How does an antibody grip a helix on which charged and oily side chains sit side by side? Covering a leucine can mean burying the aspartate next to it, and a carboxylate that loses its water needs other hydrogen-bond partners. This site on a GerMN domain-containing protein from Clostridioides difficile poses that problem. All structures and binding outcomes here are computed predictions, not experimental findings.

Target sequence: MYSFDVDKTDLIENKVDLNKIDENTLFEELQKLKVVPESAKLNSFTTKDIDGVKTGILDVSSDFTKSNLGSDAETLMLDSVARTYIKNMNVEQIKITVDGSNYESGHIVLEEGDYLK

Starting antibody Fv: VH: DVQLQESGPSLVKPSQTLSLTCSVTGDPSKAEFLSWIRKFPGNRLEYMGYVSFTEITGYNPSLKSRISITRDTSKNQYYLDLNSVTTEDTATYYCANAFLQYWGQGTLVTVSA VL: DIVLTQSPATLSVTPGNSVSLSCRASQSVYNNLHWYQQKSHESPRLLIKFATTSVSGIPSRFSGSGSGTDFTLSINSVETEDFGMYFCQQNYYSPQTFGGGTKLEIK

Structure prediction before any mutation:
């Protein structure tokens, strides 16, 4: 699990013992760590091969983008989410979508070809 | 502790590409989000853009068609490319981490014919 | 873009006196306003983050106040090493922006 610390300006690896490791338990733990808003929902997680790269498609609800974070902190939040799923879900990169559309938060726009590695 | 150090040419001709490197030593976990900032003559600071660990980028719209920020994690290096420079791009260029807590020493780049 | 207006542009002070530096944002940045010091031939140094939060290793005579659009950096009993440029910076909206700076100089 990865979280971020604005005082140390880095990502923090958290070793957490989960009874079950899947896309839902990871999402819930990220909410407990306050990386992801508690009001957000994971709509789906699917995997596919894109140009030979194993990719996780993480589709989230619109509340995922409703943080009070500035642009730097939101970028670290996205890094934390992506690194957590890459480490635990046997994928090499992550694409985040919001209710099936490209990620847009008012601070950050991820376009169709933007993958988090 | 982390140290950041900018390197590259100190003189670039107009219309060329300015290419700078930021080298990271010490704890690389403190520089996984890397920004470029420049200081113009007259003490005006401009945030140019960043690249994150997962390669999220954000560029200042004033530079968007000319700027590229990339990284090479195997070398702990980050790169700034600024295309089609003019004399107005003369500045001291800094790299810094997230929240601009750790800064490099800066490198003066002069754009002159 | 968010414009940060710093005043005064230059502030002359005798060491031992206290000063306040102003930063005004063109629209609310909430608490996402940070203060930096830059001395001649040095890189900027973060003094205050999130408007009011002290940074480790920074002397306690530096403090920040304000929120929204109006922010103040206070220096209690200015010391000779405090002279130089002071910048505010916001990182709530893209692009991040800096103020024009206040030069603190010896009277």
């Amino acid at each position: 699990m990865y979280s971020f610390d604005v005082d140390k300006t880095d990502l923090i690896e958290n070793k957490v013992d989960l009874n079950k490791i899947d896309e839902n338990t990871l999402f819930e733990e990220l909410q407990k760590l306050k990386v992801v808003p508690e009001s957000a929902k994971l709509n789906s997680f699917t995997t596919k091969d894109i140009d030979g790269v194993k990719t996780g498609i993480l589709d989230v609800s619109s509340d995922f983008t409703k943080s009070n974070l500035g642009s730097d902190a939101e970028t670290l939040m996205l890094d934390s989410v992506a690194r957590t799923y890459i480490k635990n879900m046997n994928v090499e990169q992550i694409k985040i979508t919001v209710d099936g559309s490209n990620y847009e938060s008012g601070h950050i726009v991820l376009e169709e070809g933007d993958y988090l590695k | 502790d982390v140290q950041l150090q900018e390197s590259g040419p100190s003189l670039v001709k107009p219309s060329q590409t300015l290419s700078l490197t930021c080298s990271v030593t010490g704890d690389p976990s403190k520089a996984e989000f890397l920004s470029w900032i420049r200081k113009f003559p007259g003490n005006r600071l401009e945030y140019m853009g960043y690249v994150s660990f997962t390669e999220i980028t954000g560029y200042n719209p004033s530079l968007k068609s000319r700027i590229s920020i990339t990284r090479d994690t195997s070398k702990n290096q980050y790169y700034l490319d600024l295309n089609s420079v003019t004399t107005e791009d003369t500045a001291t260029y800094y790299c810094a981490n997230a929240f601009l807590q750790y800064w490099g020493q800066g490198t003066l780049v002069t754009v002159s014919a | 873009d968010i414009v940060l207006t710093q005043s005064p542009a230059t502030l002359s002070v005798t060491p031992g006196n206290s000063v306040s530096l102003s930063c005004r944002a063109s629209q609310s940045v909430y608490n996402n306003l940070h203060w930096y010091q830059q001395k001649s031939h040095e890189s900027p140094r973060l003094l205050i983050k999130f408007a009011t939060t002290s940074v480790s290793g920074i002397p306690s005579r530096f403090s920040g106040s304000g929120s929204g659009t109006d922010f103040t950096l206070s220096i209690n009993s200015v010391e000779t090493e405090d002279f130089g440029m002071y910048f505010c910076q916001q990182n709530y909206y893209s692009p991040q922006t800096f103020g024009g700076g206040t030069k603190l100089e010896i009277k």

Numbering runs sequentially along each chain. Antibody residues carry the label VH or VL, and unlabelled residues are the target's. At the start, VL CDR3 meets Ser71 and Asp72, VH CDR2 meets Asp79, and VH Phe33 and VH Phe99 rest against Leu76. Each candidate is built on the best design so far, the incumbent, and compared with it.

Is the VL K49I candidate predicted to bind more tightly or more loosely than the starting design?

Result: More tightly, and it becomes the incumbent. The framework lysine only brushes Val6 and Asp7, while isoleucine brushes Val6 and Thr9. Such light contacts explain little, though an uncharged side chain may be cheaper to shield from water beside a valine.

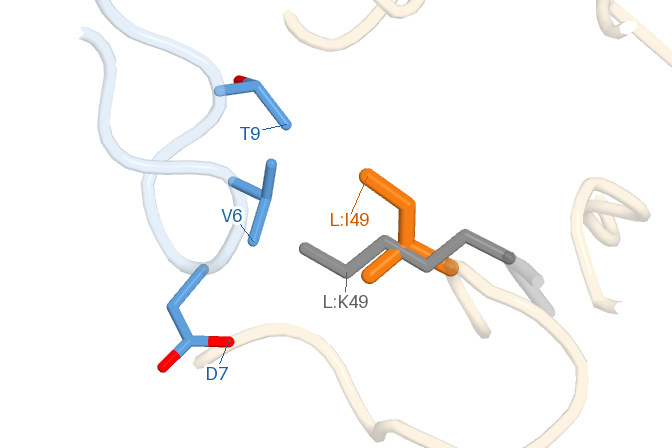
VL K49I near Val6, Asp7 and Thr9, with the old side chain gray, the new one orange and target residues blue. In every panel, a dashed line is a polar contact in that particular model; the text counts only contacts that most of the models share.

What is the verdict on VH I56L with VL Q96N?

Result: Neutral. Predicted binding is about the same, and the incumbent stays. In CDR2, VH Ile56 lies against Thr75, Leu78 and Leu116, whereas leucine keeps Leu116 and trades the others for Leu110. The shorter amide at VL 96, in CDR3, still hydrogen-bonds to Asp72. Both mutations could be harmless, or they could cancel.

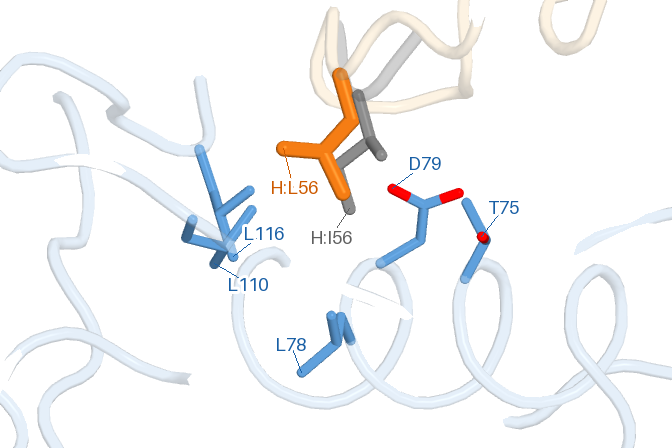
VH I56L among Thr75, Leu78, Asp79, Leu110 and Leu116.

True or false: combining VH K30I and VL Y92L would favor binding.

Result: False. Predicted binding is far weaker. VH Lys30, in CDR1, gives up a salt bridge to Asp10, and isoleucine leans on Lys8 instead. VL Tyr92, in CDR3, rests on Leu69, Gly70 and His107 and makes a backbone hydrogen bond to Ser71, but leucine merely grazes these residues. Either loss could be responsible.

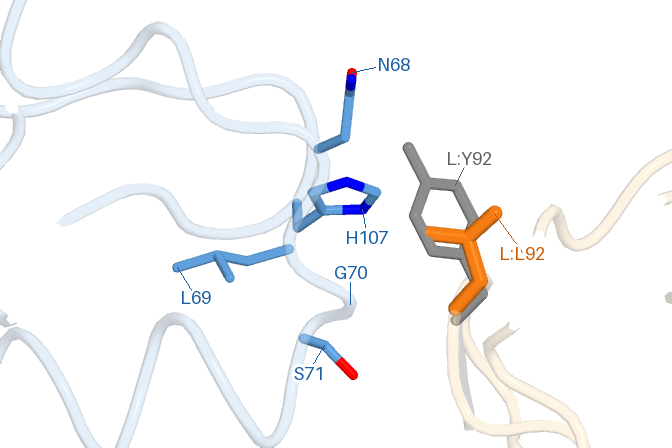
VL Y92L beside Asn68, Leu69, Gly70, Ser71 and His107.

Does VH E55G make a tighter or a looser binder in the model?

Result: Looser. This CDR2 glutamate only skims Lys117, and glycine makes no lasting contact. The cost may come from losing a weak charge attraction, or from a more flexible loop.

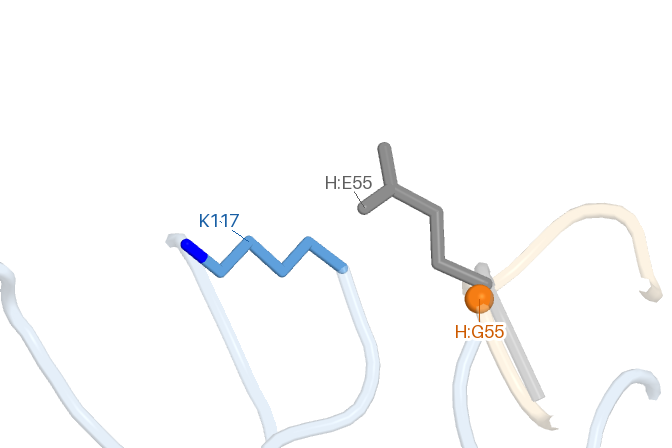
VH E55G near Lys117.

How does VL N91R fare?

Result: Very unfavorably, with much weaker binding predicted. VL Asn91, in CDR3, hydrogen-bonds to both Ser71 and Asp72. Arginine looks like a natural partner for aspartate, yet the complex can no longer be modelled with confidence. The long side chain probably lacks room.

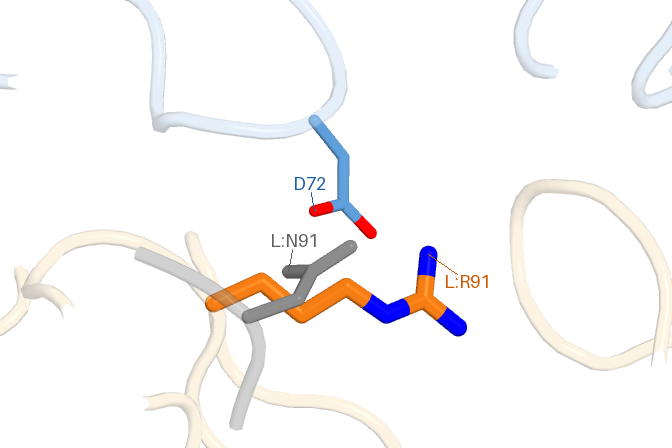
VL N91R beside Asp72.

True or false: VH A98G would strengthen binding.

Result: False. It is predicted to weaken binding greatly. This CDR3 alanine has only glancing contact with Thr9 and Leu76, yet with glycine no reliable binding geometry emerges. The contacts do not explain so large a loss. Perhaps alanine steadies the short loop that presents VH Phe99.

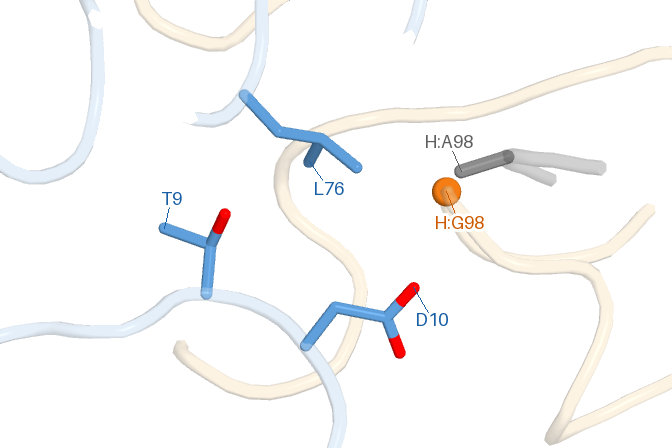
VH A98G near Thr9, Asp10 and Leu76.

With VL N91T and VL Y92T together, is the computed grip tighter or looser?

Result: Far looser. VL Thr91 keeps a backbone bond to Ser71 but loses the hydrogen bond and packing against Asp72. VL Thr92 bonds to His107 through the backbone but covers none of the surface that tyrosine does. Both losses are plausible causes, and this pair cannot separate them.

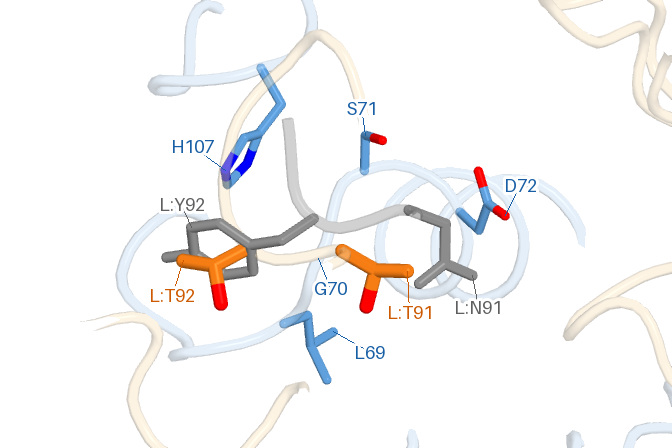
VL N91T and VL Y92T with Leu69, Gly70, Ser71, Asp72 and His107.

What is the verdict on VH A98G paired with VL N91L?

Result: Strongly unfavorable for predicted binding. The model cannot place this antibody with confidence. Leucine is close to asparagine in size but cannot offer Asp72 a side-chain hydrogen bond. Still, VH A98G alone is enough to unsettle the complex, so we learn only that leucine does not rescue it.

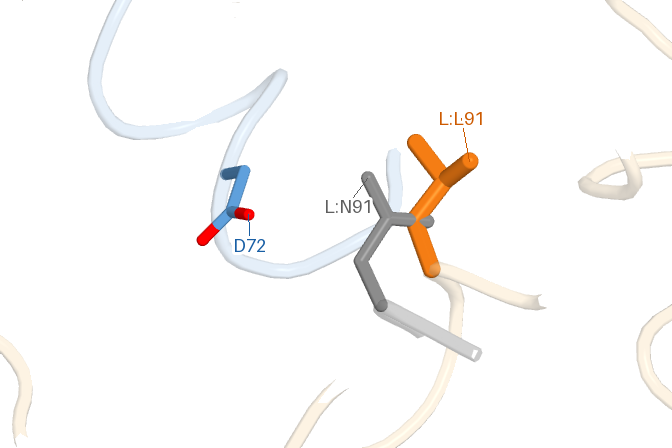
VL N91L beside Asp72.

True or false: VH F53A with VL Y93H would improve binding.

Result: False. Predicted binding hardly changes, so the incumbent remains. At VH 53, in CDR2, alanine loses the ring's contact with Arg83 but touches Asp79 and keeps the backbone hydrogen bond to it. At VL 93, in CDR3, histidine drops a faint contact with Ser71. Neither original ring appears essential in this setting.

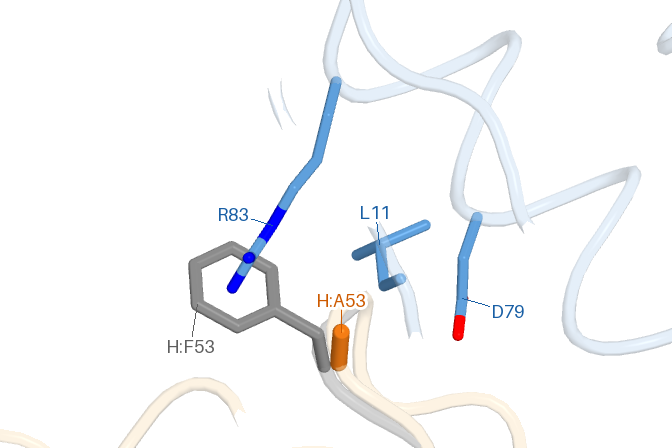
VH F53A near Leu11, Asp79 and Arg83.

Should we expect tighter or looser binding from VH F33W plus VL T53Q?

Result: Tighter binding is predicted, and both mutations join the incumbent. Tryptophan at VH 33, in CDR1, covers the same Asp72, Thr75 and Leu76 as phenylalanine, with a broader ring. Glutamine at VL 53, in CDR2, just reaches Asp7, where threonine has no stable contact. Nearby, VH Phe53 gains contacts with Leu11, Leu76 and Asp79, although VL Tyr92 slips off Leu69. Fuller packing on the helix is a reasonable explanation, but neither mutation is tested alone.

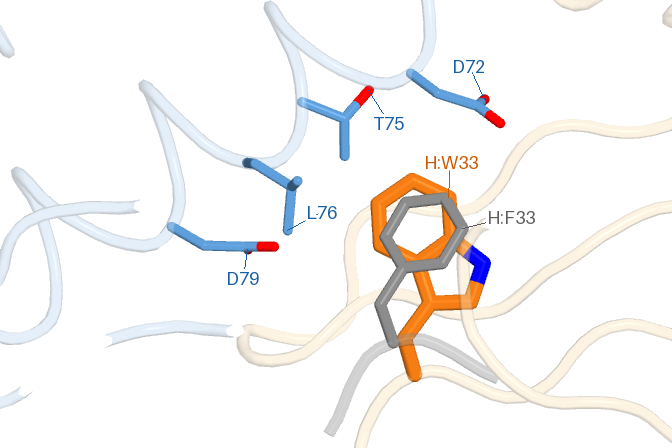
VH F33W with Asp72, Thr75, Leu76 and Asp79.

What does the model make of VH S52K?

Result: It is highly unfavorable, with far weaker predicted binding. The CDR2 serine hydrogen-bonds to Asp79. Lysine offers a complementary charge, but no dependable arrangement of the complex is found, which suggests a space too tight for it.

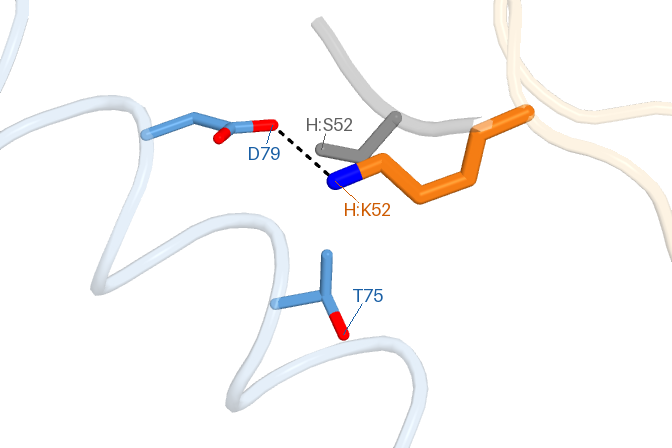
VH S52K near Thr75 and Asp79.

True or false: VL N91W would help the antibody bind.

Result: False. The prediction is much worse. Tryptophan reaches Val6 and Ala73 but abandons the hydrogen bond to Asp72, while VH Phe99 also loses touch with that aspartate. New nonpolar contact seems a poor exchange for a well-placed amide.

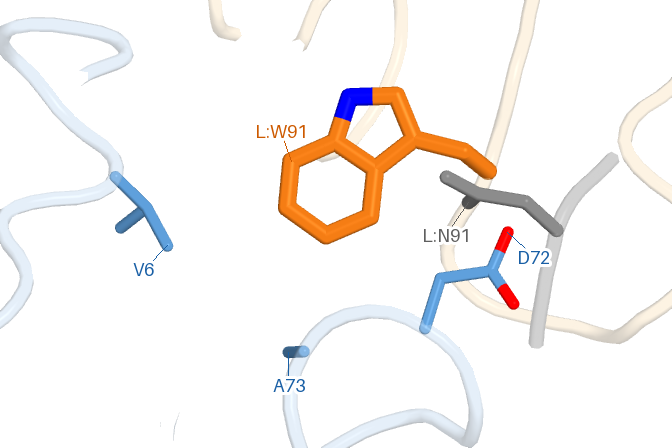
VL N91W among Val6, Asp72 and Ala73.

Is the VH S52R candidate modelled as a tighter or a looser binder?

Result: A far looser one. As with lysine, replacing serine's short link to Asp79 leaves the docking uncertain. Arginine can donate several hydrogen bonds, but presumably its bulk prevents it from using them here.

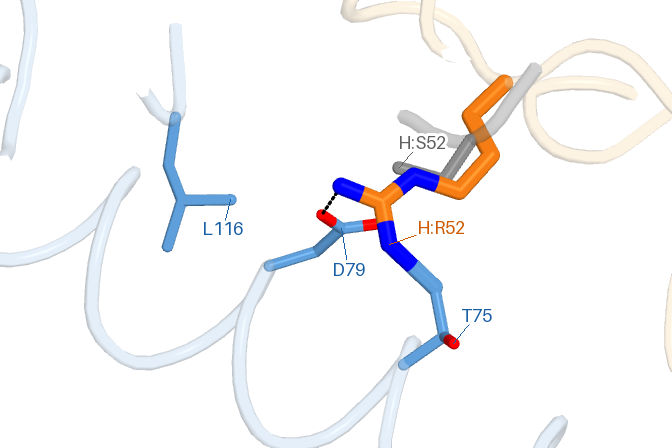
VH S52R near Thr75, Asp79 and Leu116.

What is the verdict on VL Y92R?

Result: Unfavorable, with weaker binding expected. Tyrosine lies against Gly70 and His107, with backbone-mediated bonds to Ser71 and His107. Arginine only grazes Asn68 and Gly70, and VH Phe99 comes away from Asp72 and Leu76. As the leucine and threonine candidates also hint, a flat ring seems to suit this surface.

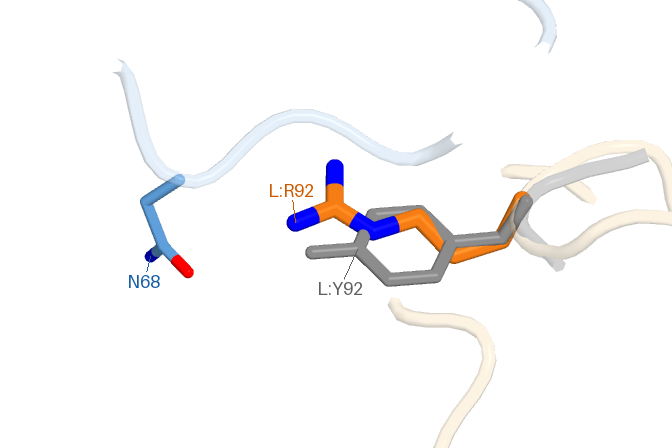
VL Y92R near Asn68, with the old binder laid onto the new pose.

True or false: VH S52D would favor binding.

Result: False. Predicted binding falls sharply, again without a trustworthy model of the complex. Aspartate would put a negative charge where serine bonds to Asp79. Since both signs of charge fare badly, the position probably needs something small and neutral.

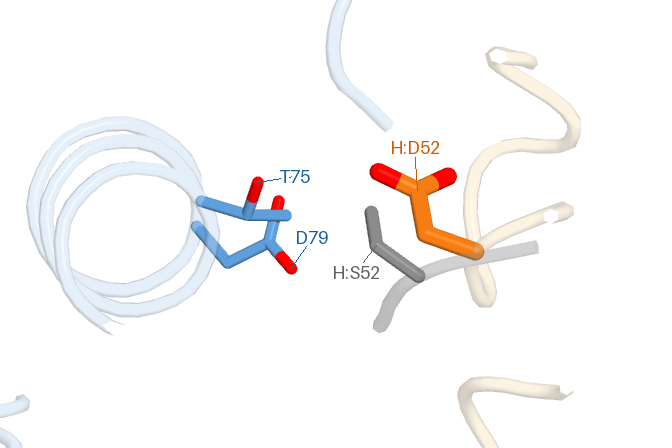
VH S52D near Thr75 and Asp79.

On its own, is VL Q96N predicted to tighten or loosen binding?

Result: It tightens binding and is carried forward. Asparagine keeps glutamine's hydrogen bond to Asp72, and VL Asn91 gains a backbone-to-backbone bond with the same residue. The shorter side chain may let the loop settle closer. Its earlier neutral pairing could mean that VH I56L masked the benefit, or that the benefit depends on the mutations adopted since.

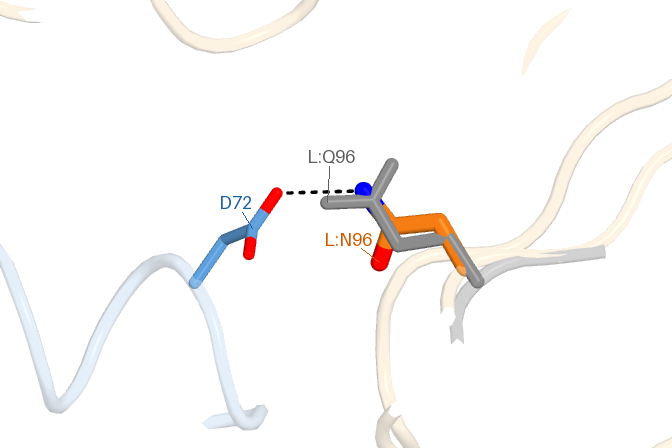
VL Q96N beside Asp72.

That candidate is the best overall, carrying VH F33W, VL K49I, VL T53Q and VL Q96N. It is predicted to bind far better than the start, with a confidently modelled interface.

Final design: VH: DVQLQESGPSLVKPSQTLSLTCSVTGDPSKAEWLSWIRKFPGNRLEYMGYVSFTEITGYNPSLKSRISITRDTSKNQYYLDLNSVTTEDTATYYCANAFLQYWGQGTLVTVSA VL: DIVLTQSPATLSVTPGNSVSLSCRASQSVYNNLHWYQQKSHESPRLLIIFATQSVSGIPSRFSGSGSGTDFTLSINSVETEDFGMYFCQQNYYSPNTFGGGTKLEIK

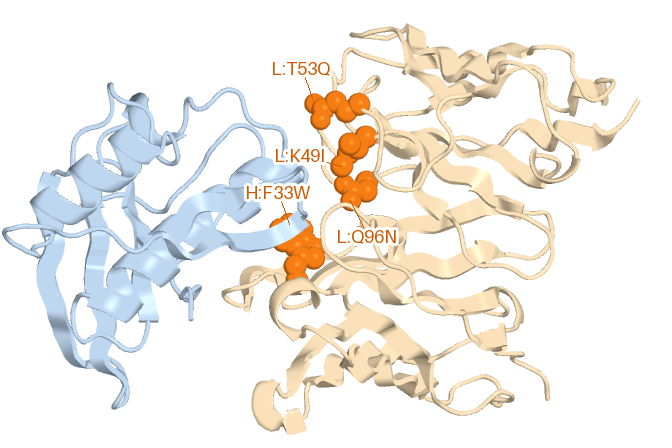
The final complex, with the target pale blue, the antibody pale orange and side chains that differ from the start as orange spheres.

So what does this target want? The predictions favor compact, neutral hydrogen-bond donors for its two helical aspartates: asparagines at VL 91 and VL 96 for Asp72, and VH Ser52, alongside VH Thr54, for Asp79. Around these they favor aromatic cover, with VH Trp33 and VH Phe99 over Leu76 and VL Tyr92 against Gly70 and His107. Toward the edges, the favored design has VL Ile49 near Val6, VH Ile56 on Leu78 and Leu116, and VH Glu32 paired with Arg83.

The predictions disfavor glycine at VH 55 and VH 98, arginine at VL 92, and bulky or charged replacements at VH 52 and VL 91. Beside these aspartates, fit appears to matter more than an opposite charge.